Reading a minibinder's interface with nitrogen regulatory protein P-II

Target, nitrogen regulatory protein P-II: MKLVTAVLPPHRVPDVMRALQSFGVRGVTVTEVQGYTPKRVRVEIYRGAEYRVDLSPRLRLDVLTLDFDAADLVRVIRAAGARGTGGGVVWVTPVEEVVRIRTRERGPDAV

Starting design, a 90-residue minibinder: GDIDIVEDLENGHIFVMEEVPELGVLVVMFAQRIEEDGEVYWKGTIYLYDLDDGEFLMRAKFPPVDTAEEVLEAYEEVSREALEEYKKRR

A model of the two together, with the target as the first chain:
Amino acid sequence: MKLVTAVLPPHRVPDVMRALQSFGVRGVTVTEVQGYTPKRVRVEIYRGAEYRVDLSPRLRLDVLTLDFDAADLVRVIRAAGARGTGGGVVWVTPVEEVVRIRTRERGPDAV
Amino acid sequence: GDIDIVEDLENGHIFVMEEVPELGVLVVMFAQRIEEDGEVYWKGTIYLYDLDDGEFLMRAKFPPVDTAEEVLEAYEEVSREALEEYKKRR
Repeated sequence: MKLVTAVLPPHRVPDVMRALQSFGVRGVTVTEVQGYTPKRVRVEIYRGAEYRVDLSPRLRLDVLTLDFDAADLVRVIRAAGARGTGGGVVWVTPVEEVVRIRTRERGPDAV
Repeated sequence: GDIDIVEDLENGHIFVMEEVPELGVLVVMFAQRIEEDGEVYWKGTIYLYDLDDGEFLMRAKFPPVDTAEEVLEAYEEVSREALEEYKKRR
């Protein structure tokens, strides 16, 4: 199985969620996170001045999926997340084992 | 403008998106259902963005509420307050 993860600006997430629903995604975990994004940094020059780094709010989406669906999910998320401004990244992580806590089902049957 | 709502009540997620062209702002809410000690409640965060370039402007949170309907009511109050605060600062 695979874990598909996207980190997106919150304003891009509603469209991505709608696309995931249309794809038939059953479960999505959403986590509020902060992201460092290098932008033009305002340098206030005073003796020994330091750059200030702005952290931007992001939402992390996690979807457990079957191996053969992972590439399609990446495409769906990228297409929906690319509409408009902001940025984002999606990646795929192999998952060695999945167990549904309530039923103890494993692997594909746990999703 | 019109309010766009995306619900995933099975997973306990509600998103709201509202364009406010007169201020050049996009308002976005994310709310989550929390189940804790036999109680169920919702908490949410509202984000304001520049409508044209997507720059993050400000964040606001509201007190926990009991139902998804109350989330939408809280959205109306808190987003209005956040927009007024933004107007004062610009």

The site spans a helical stretch of the target (P10 to Q21), the loop at R26, and strands carrying V30, E32, P57 and L59. The binder meets it mainly with one face of a beta sheet. Structures and outcomes here are all computed, and none has been checked by experiment. Each design modifies the parent, meaning the best design so far. Substitutions are always in the binder, and target residues are marked as such.

Design 1. Q: What follows from F to L at position 30, D to Y at 53 and R to M at 59? A: The design ranks far lower, and the starting design stays the parent. F30, on strand 3, lies against target V30, E32 and L59, whereas the smaller leucine misses E32. Loop residue 53 keeps its backbone hydrogen bond to target T85, M59 loses the arginine's light contacts, and K61 gains a salt bridge to target E32. Thinner packing may contribute, but no substitution is isolated.

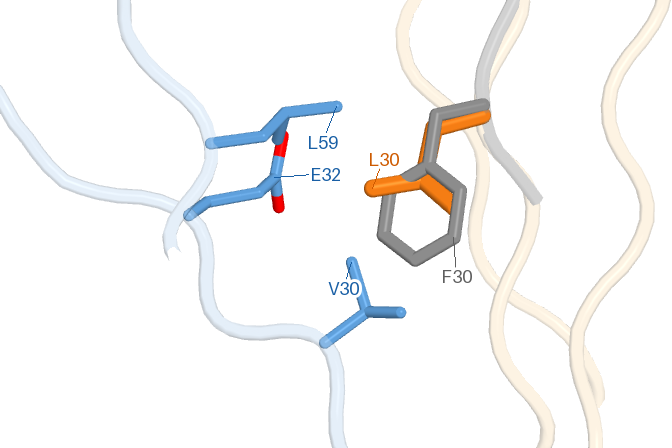
F to L at position 30 beside target V30, E32 and L59, with the old side chain gray, the new one orange and target residues blue. Throughout, dashed lines are the polar contacts of just the one model drawn; the text goes by what most predictions agree on, which may be fewer bonds.

Design 2. Q: How does the binder fare with F to M at position 15, Y to A at 47 and D to A at 53? A: Predicted binding is greatly reduced, with no reliable pose. In the parent, F15 on strand 2 covers target V13, P14 and M17. Y47 on strand 4 rests on target P10 and P57 and hydrogen-bonds to target E32. Removing both rings plausibly strips away much of the nonpolar contact, while D53 binds only through its backbone.

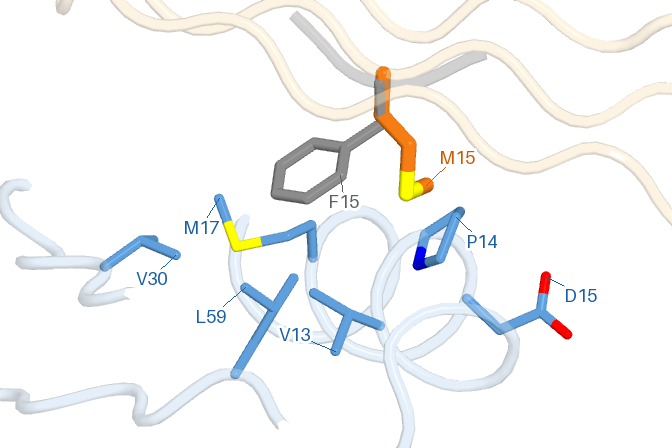
F to M at position 15, overlaid on the parent's pose near target V13, P14 and M17.

Design 3. Q: On strand 1, what is the effect of D to A at position 4 and E to V at 7? A: The pair is predicted to be very harmful, and the binder cannot be placed with confidence. The parent's D4 forms a salt bridge with target R18, though it also sits near the like-charged target D15. Alanine cannot make that bridge. E7 bonds to target Q21 through its backbone, so the contacts say little about valine's part.

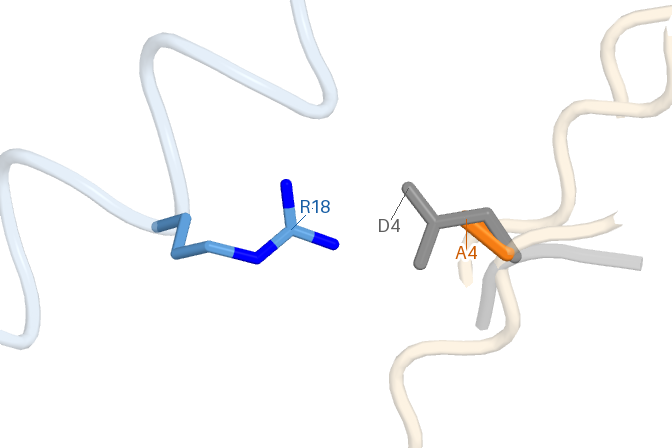
D to A at position 4, overlaid on the parent's pose beside target R18.

Design 4. Q: What happens with H to M at position 13 and Y to K at 47? A: Predicted affinity falls sharply. The binder adopts a different pose, in which M13, on strand 2, lacks the histidine's contact with target V30. K47 makes a salt bridge to target E32 but gives up the tyrosine's packing on target P10 and P57. A charge pair is probably a poor trade for a ring that serves both polar and nonpolar neighbors.

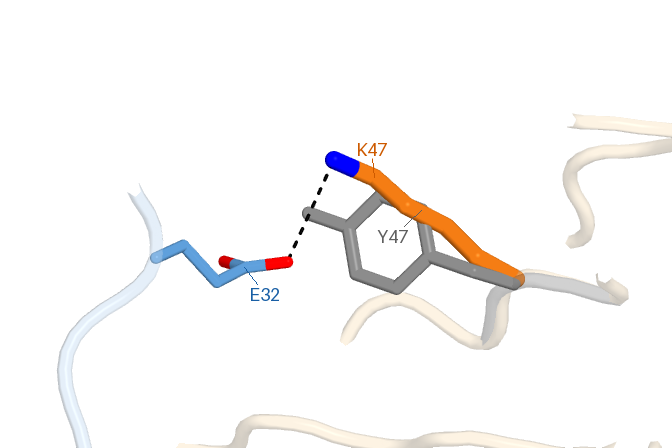
Y to K at position 47 near target E32, with the parent overlaid on the new pose.

Design 5. Q: Where does H to Y at position 13, with L to P at 57, leave the design? A: It ranks higher and becomes the parent. Y13 still packs on target V30 and adds hydrogen bonds to the backbone of target V28 and V30, while Q32 loses its own bond to that V30 backbone. In the loop, P57 brushes target R42 and V43, where leucine had no steady contact. Either the new bonds or a stiffer loop could account for the gain.

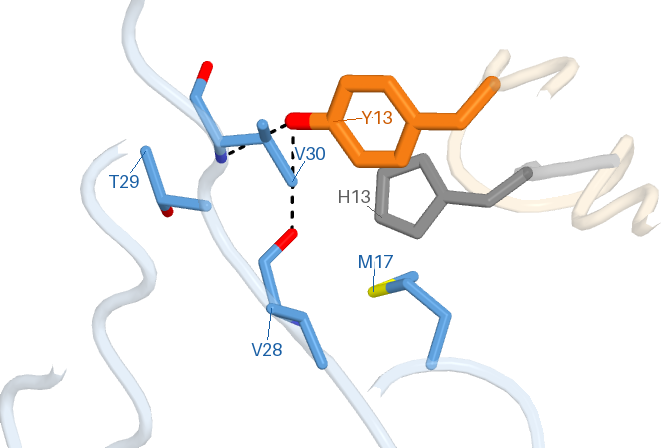
H to Y at position 13 beside target M17, V28, T29 and V30.

Design 6. Q: What comes of Y to K at position 47 together with R to I at 59? A: This is expected to be a much weaker binder, and no dependable pose emerges. Y47's packing and hydrogen bond are again at stake, while R59, on strand 5, only grazes the target in the parent. Every replacement of Y47 so far has fared badly, which points to the tyrosine, although it never changes alone.

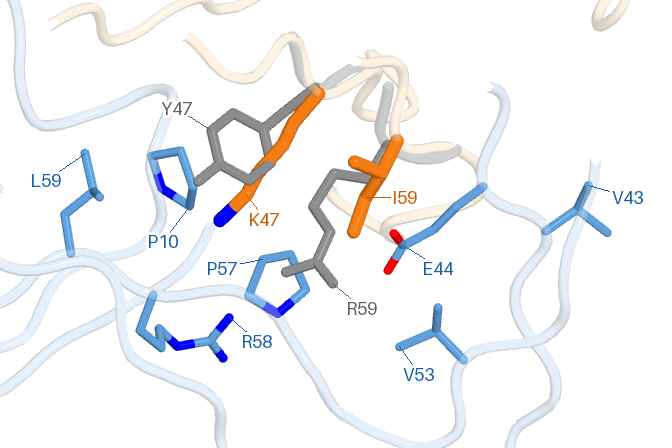
Y to K at position 47 and R to I at 59, overlaid on the parent's pose near target P10, V43, E44 and P57.

Design 7. Q: How do N to T at position 11, Y to V at 13 and F to I at 30 affect the interface? A: Predicted binding is sharply reduced, and the pose is uncertain. The parent's loop residue N11 makes only light contact, but Y13 and F30 both lie on target V30. Shorter, branched side chains probably cover it less well, and valine has no hydroxyl to offer the target backbone.

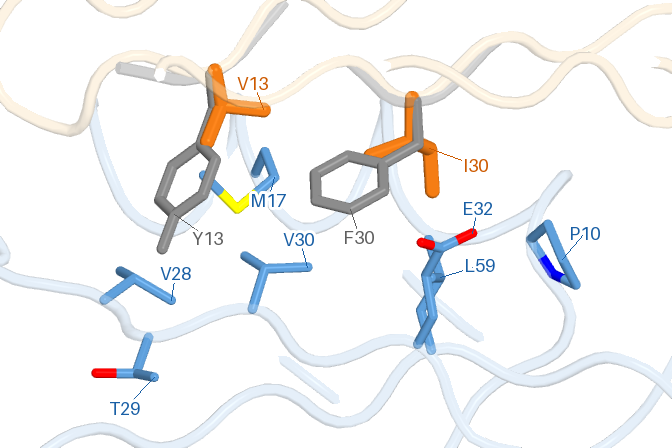
F to I at position 30 and Y to V at 13, overlaid on the parent's pose near target V28, V30, E32 and L59.

Design 8. Q: What results from F to Y at position 56 and M to L at 58? A: Predicted affinity rises, making this the new parent. Loop residue Y56 keeps the phenylalanine's packing on target P9, P10 and P57, and adds hydrogen bonds to both the side chain and backbone of target H11. L58, on strand 5, has no steady contact. The likely benefit is a hydroxyl that finds polar partners at no cost to the ring's fit.

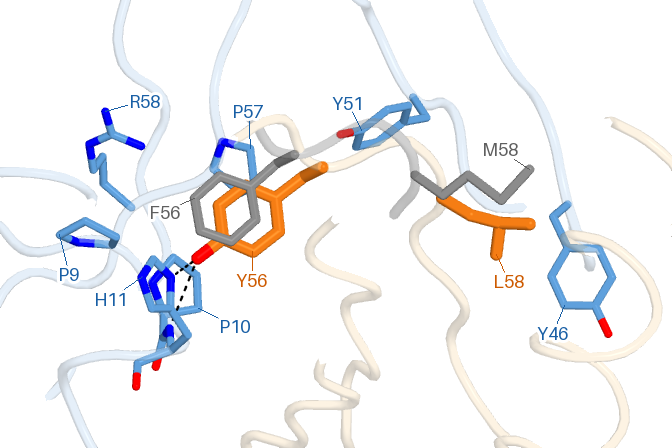
F to Y at position 56 and M to L at 58, with target P9, P10, H11 and P57.

Design 9. Q: What about D to I at position 8 and F to E at 15? A: The design ranks far below its parent. Position 8, on strand 1, is only lightly engaged with either residue. E15 still touches target P14 and M17 but loses target V13 and V30. The pose shifts, breaking D4's salt bridge to target R18 and V6's packing on target P14. A carboxylate is probably ill suited to this nonpolar patch.

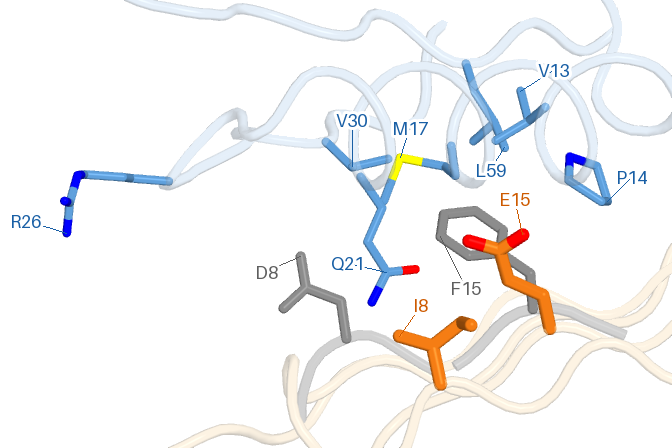
F to E at position 15 and D to I at 8, near target V13, P14, M17, Q21 and V30.

Design 10. Q: In the binder's helix, what do E to K at position 76 and E to L at 85 do? A: They are predicted to be harmless, but bring no clear gain, so design 8 remains the parent. Neither glutamate has a steady target contact, nor does K76. L85 and A60 now pack on target Y51, and R59 pairs its backbone with target R52. That also brings like charges together, which may offset the added contact.

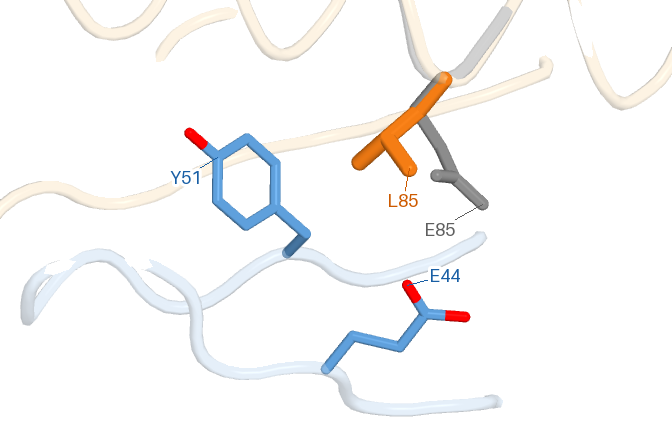
E to L at position 85 near target E44 and Y51, with the parent overlaid on the new pose.

Design 11. Q: What is the outcome of Y to H at position 13, F to P at 15 and P to I at 57? A: Predicted affinity drops steeply, leaving no trustworthy pose. Proline removes the F15 ring from target V13, P14, M17 and V30, and lacks the backbone NH used in strand pairing. It is the likeliest cause, though Y13's bond to target V30 is also at stake. Binder P57 has no steady contact in this parent.

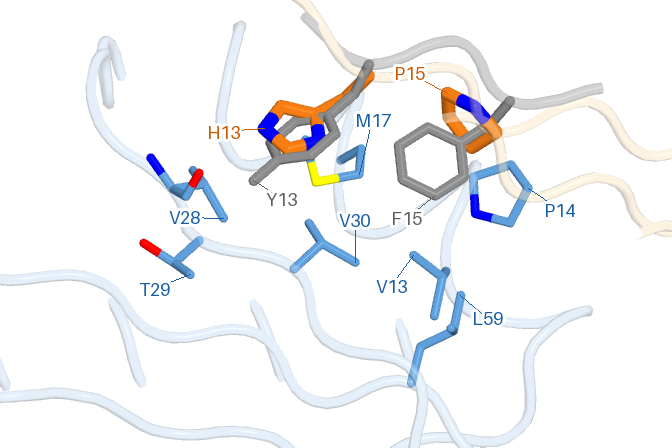
F to P at position 15 and Y to H at 13, overlaid on the parent's pose near target V13, P14, M17 and V30.

Design 12. Q: How does the binder respond to K to R at position 61 and E to N at 81? A: Predicted binding is essentially unchanged. R61, on strand 5, keeps the positive charge and just reaches target E32, while helix position 81 has no steady contact before or after. A salt bridge from E55 to target K39 disappears at no evident cost.

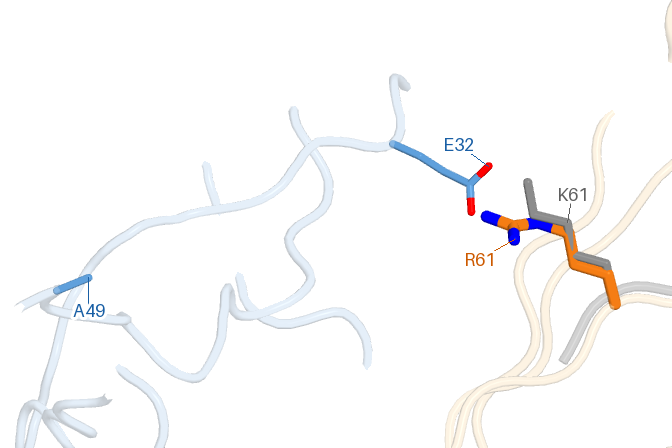
K to R at position 61 near target E32 and A49.

Design 13. Q: What happens with Y to H at position 13 and L to M at 58? A: The design ranks about level with the parent. H13 keeps the packing on target V30 but loses the hydrogen bond to its backbone, which Q32 now supplies, perhaps in compensation. Position 58 makes no steady contact either way. Since methionine returns without clear loss, Y56 looks like the main source of design 8's gain.

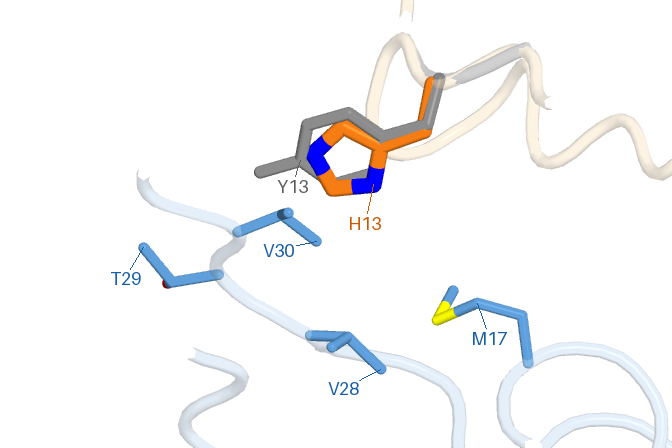
Y to H at position 13 beside target M17, V28, T29 and V30.

Design 14. Q: And if Y to H at position 13 comes with R to L at 89? A: The pair is predicted to be harmless, and the parent stays. H13 again rests on target V30 while Q32 takes up the backbone bond. Helix position 89 has no steady contact with either side chain. In this background, either ring appears to serve at position 13.

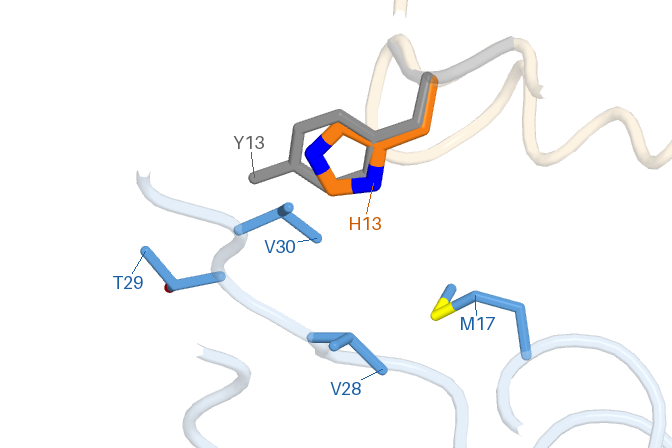
Y to H at position 13, with target M17 and V28 to V30.

Design 15. Q: What follows from I to A at position 5 and F to M at 15? A: A weaker binder is expected. On strand 1, A5 makes a backbone hydrogen bond to target R18, which isoleucine only skims. M15 holds target V13 and P14 and reaches target L59, but loses target M17 and V30. E10's salt bridge to target R26 also goes. Flexible methionine seems to fill this patch less well than a flat ring, though the substitutions are not separated.

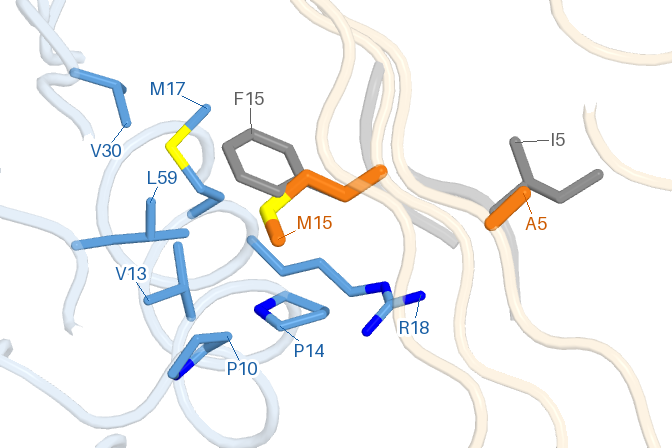
F to M at position 15 and I to A at 5, near target V13, P14, M17, R18, V30 and L59.

Design 16. Q: What do the helix substitutions E to D at position 81 and R to E at 89 change? A: Predicted affinity holds about steady. Neither position has a lasting target contact before or after, which may be why even a charge reversal is tolerated. E55's salt bridge to target K39 is again lost without apparent penalty.

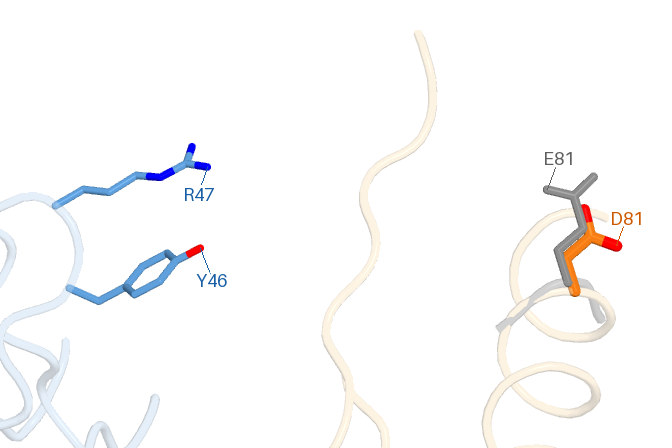
E to D at position 81 near target Y46 and R47.

Design 17. Q: What is the effect of V to A at position 28, A to D at 60 and E to I at 85? A: Predicted binding is improved, and all three are carried forward. A28, on strand 3, packs on target P10 and H11 as valine does. D60 on strand 5 and I85 in the helix make new, light contacts with target R47 and I45, respectively. K61 gains a salt bridge to target E32, but that also appears in the low-ranking designs 1 and 9. The contacts do not single out a cause.

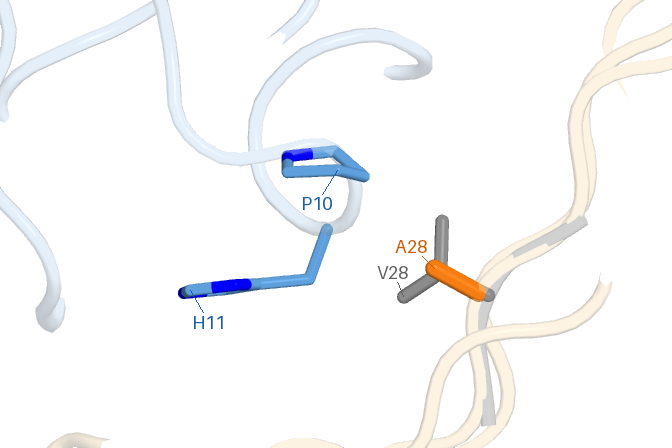
V to A at position 28 beside target P10 and H11.

The best design overall is design 17, which also carries the substitutions of designs 5 and 8. It ranks far higher than the starting design, and its interface is predicted with confidence.

Final design: GDIDIVEDLENGYIFVMEEVPELGVLVAMFAQRIEEDGEVYWKGTIYLYDLDDGEYPLRDKFPPVDTAEEVLEAYEEVSREALEIYKKRR

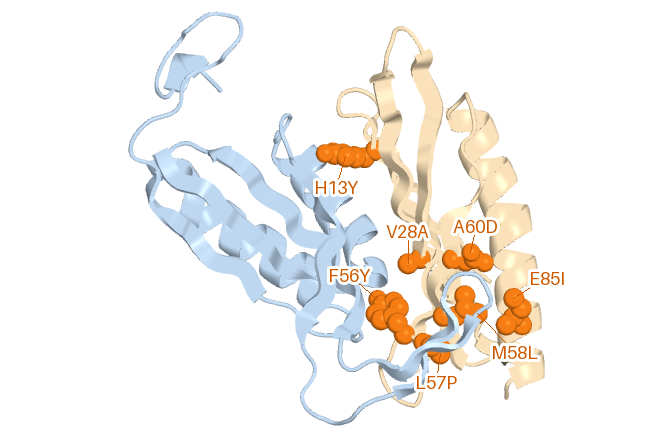
The whole final complex, with the target pale blue, the binder pale orange and side chains that differ from the start as orange spheres.

The predictions favor aromatic side chains over this target's nonpolar patches: F15 on target V13, P14, M17 and V30, and F30 on target V30, E32 and L59. Tyrosine suits positions 47 and 56, where the ring lies on target prolines and the hydroxyl can reach target E32 or H11. Position 13 takes tyrosine or histidine against target V30, and a small alanine suffices at 28. Around this core, the best model pairs D4 with target R18, K61 with target E32 and R59 with target E44, while the backbone of P57 and R59 bonds to the target around I45.

The predictions disfavor nonaromatic replacements at 13, 15, 30 and 47, especially a charge or proline at 15, and removing the acidic pair at 4 and 7. Helix positions 76, 81 and 89 appear tolerant. Because substitutions always come in groups, each preference for a single position remains an inference.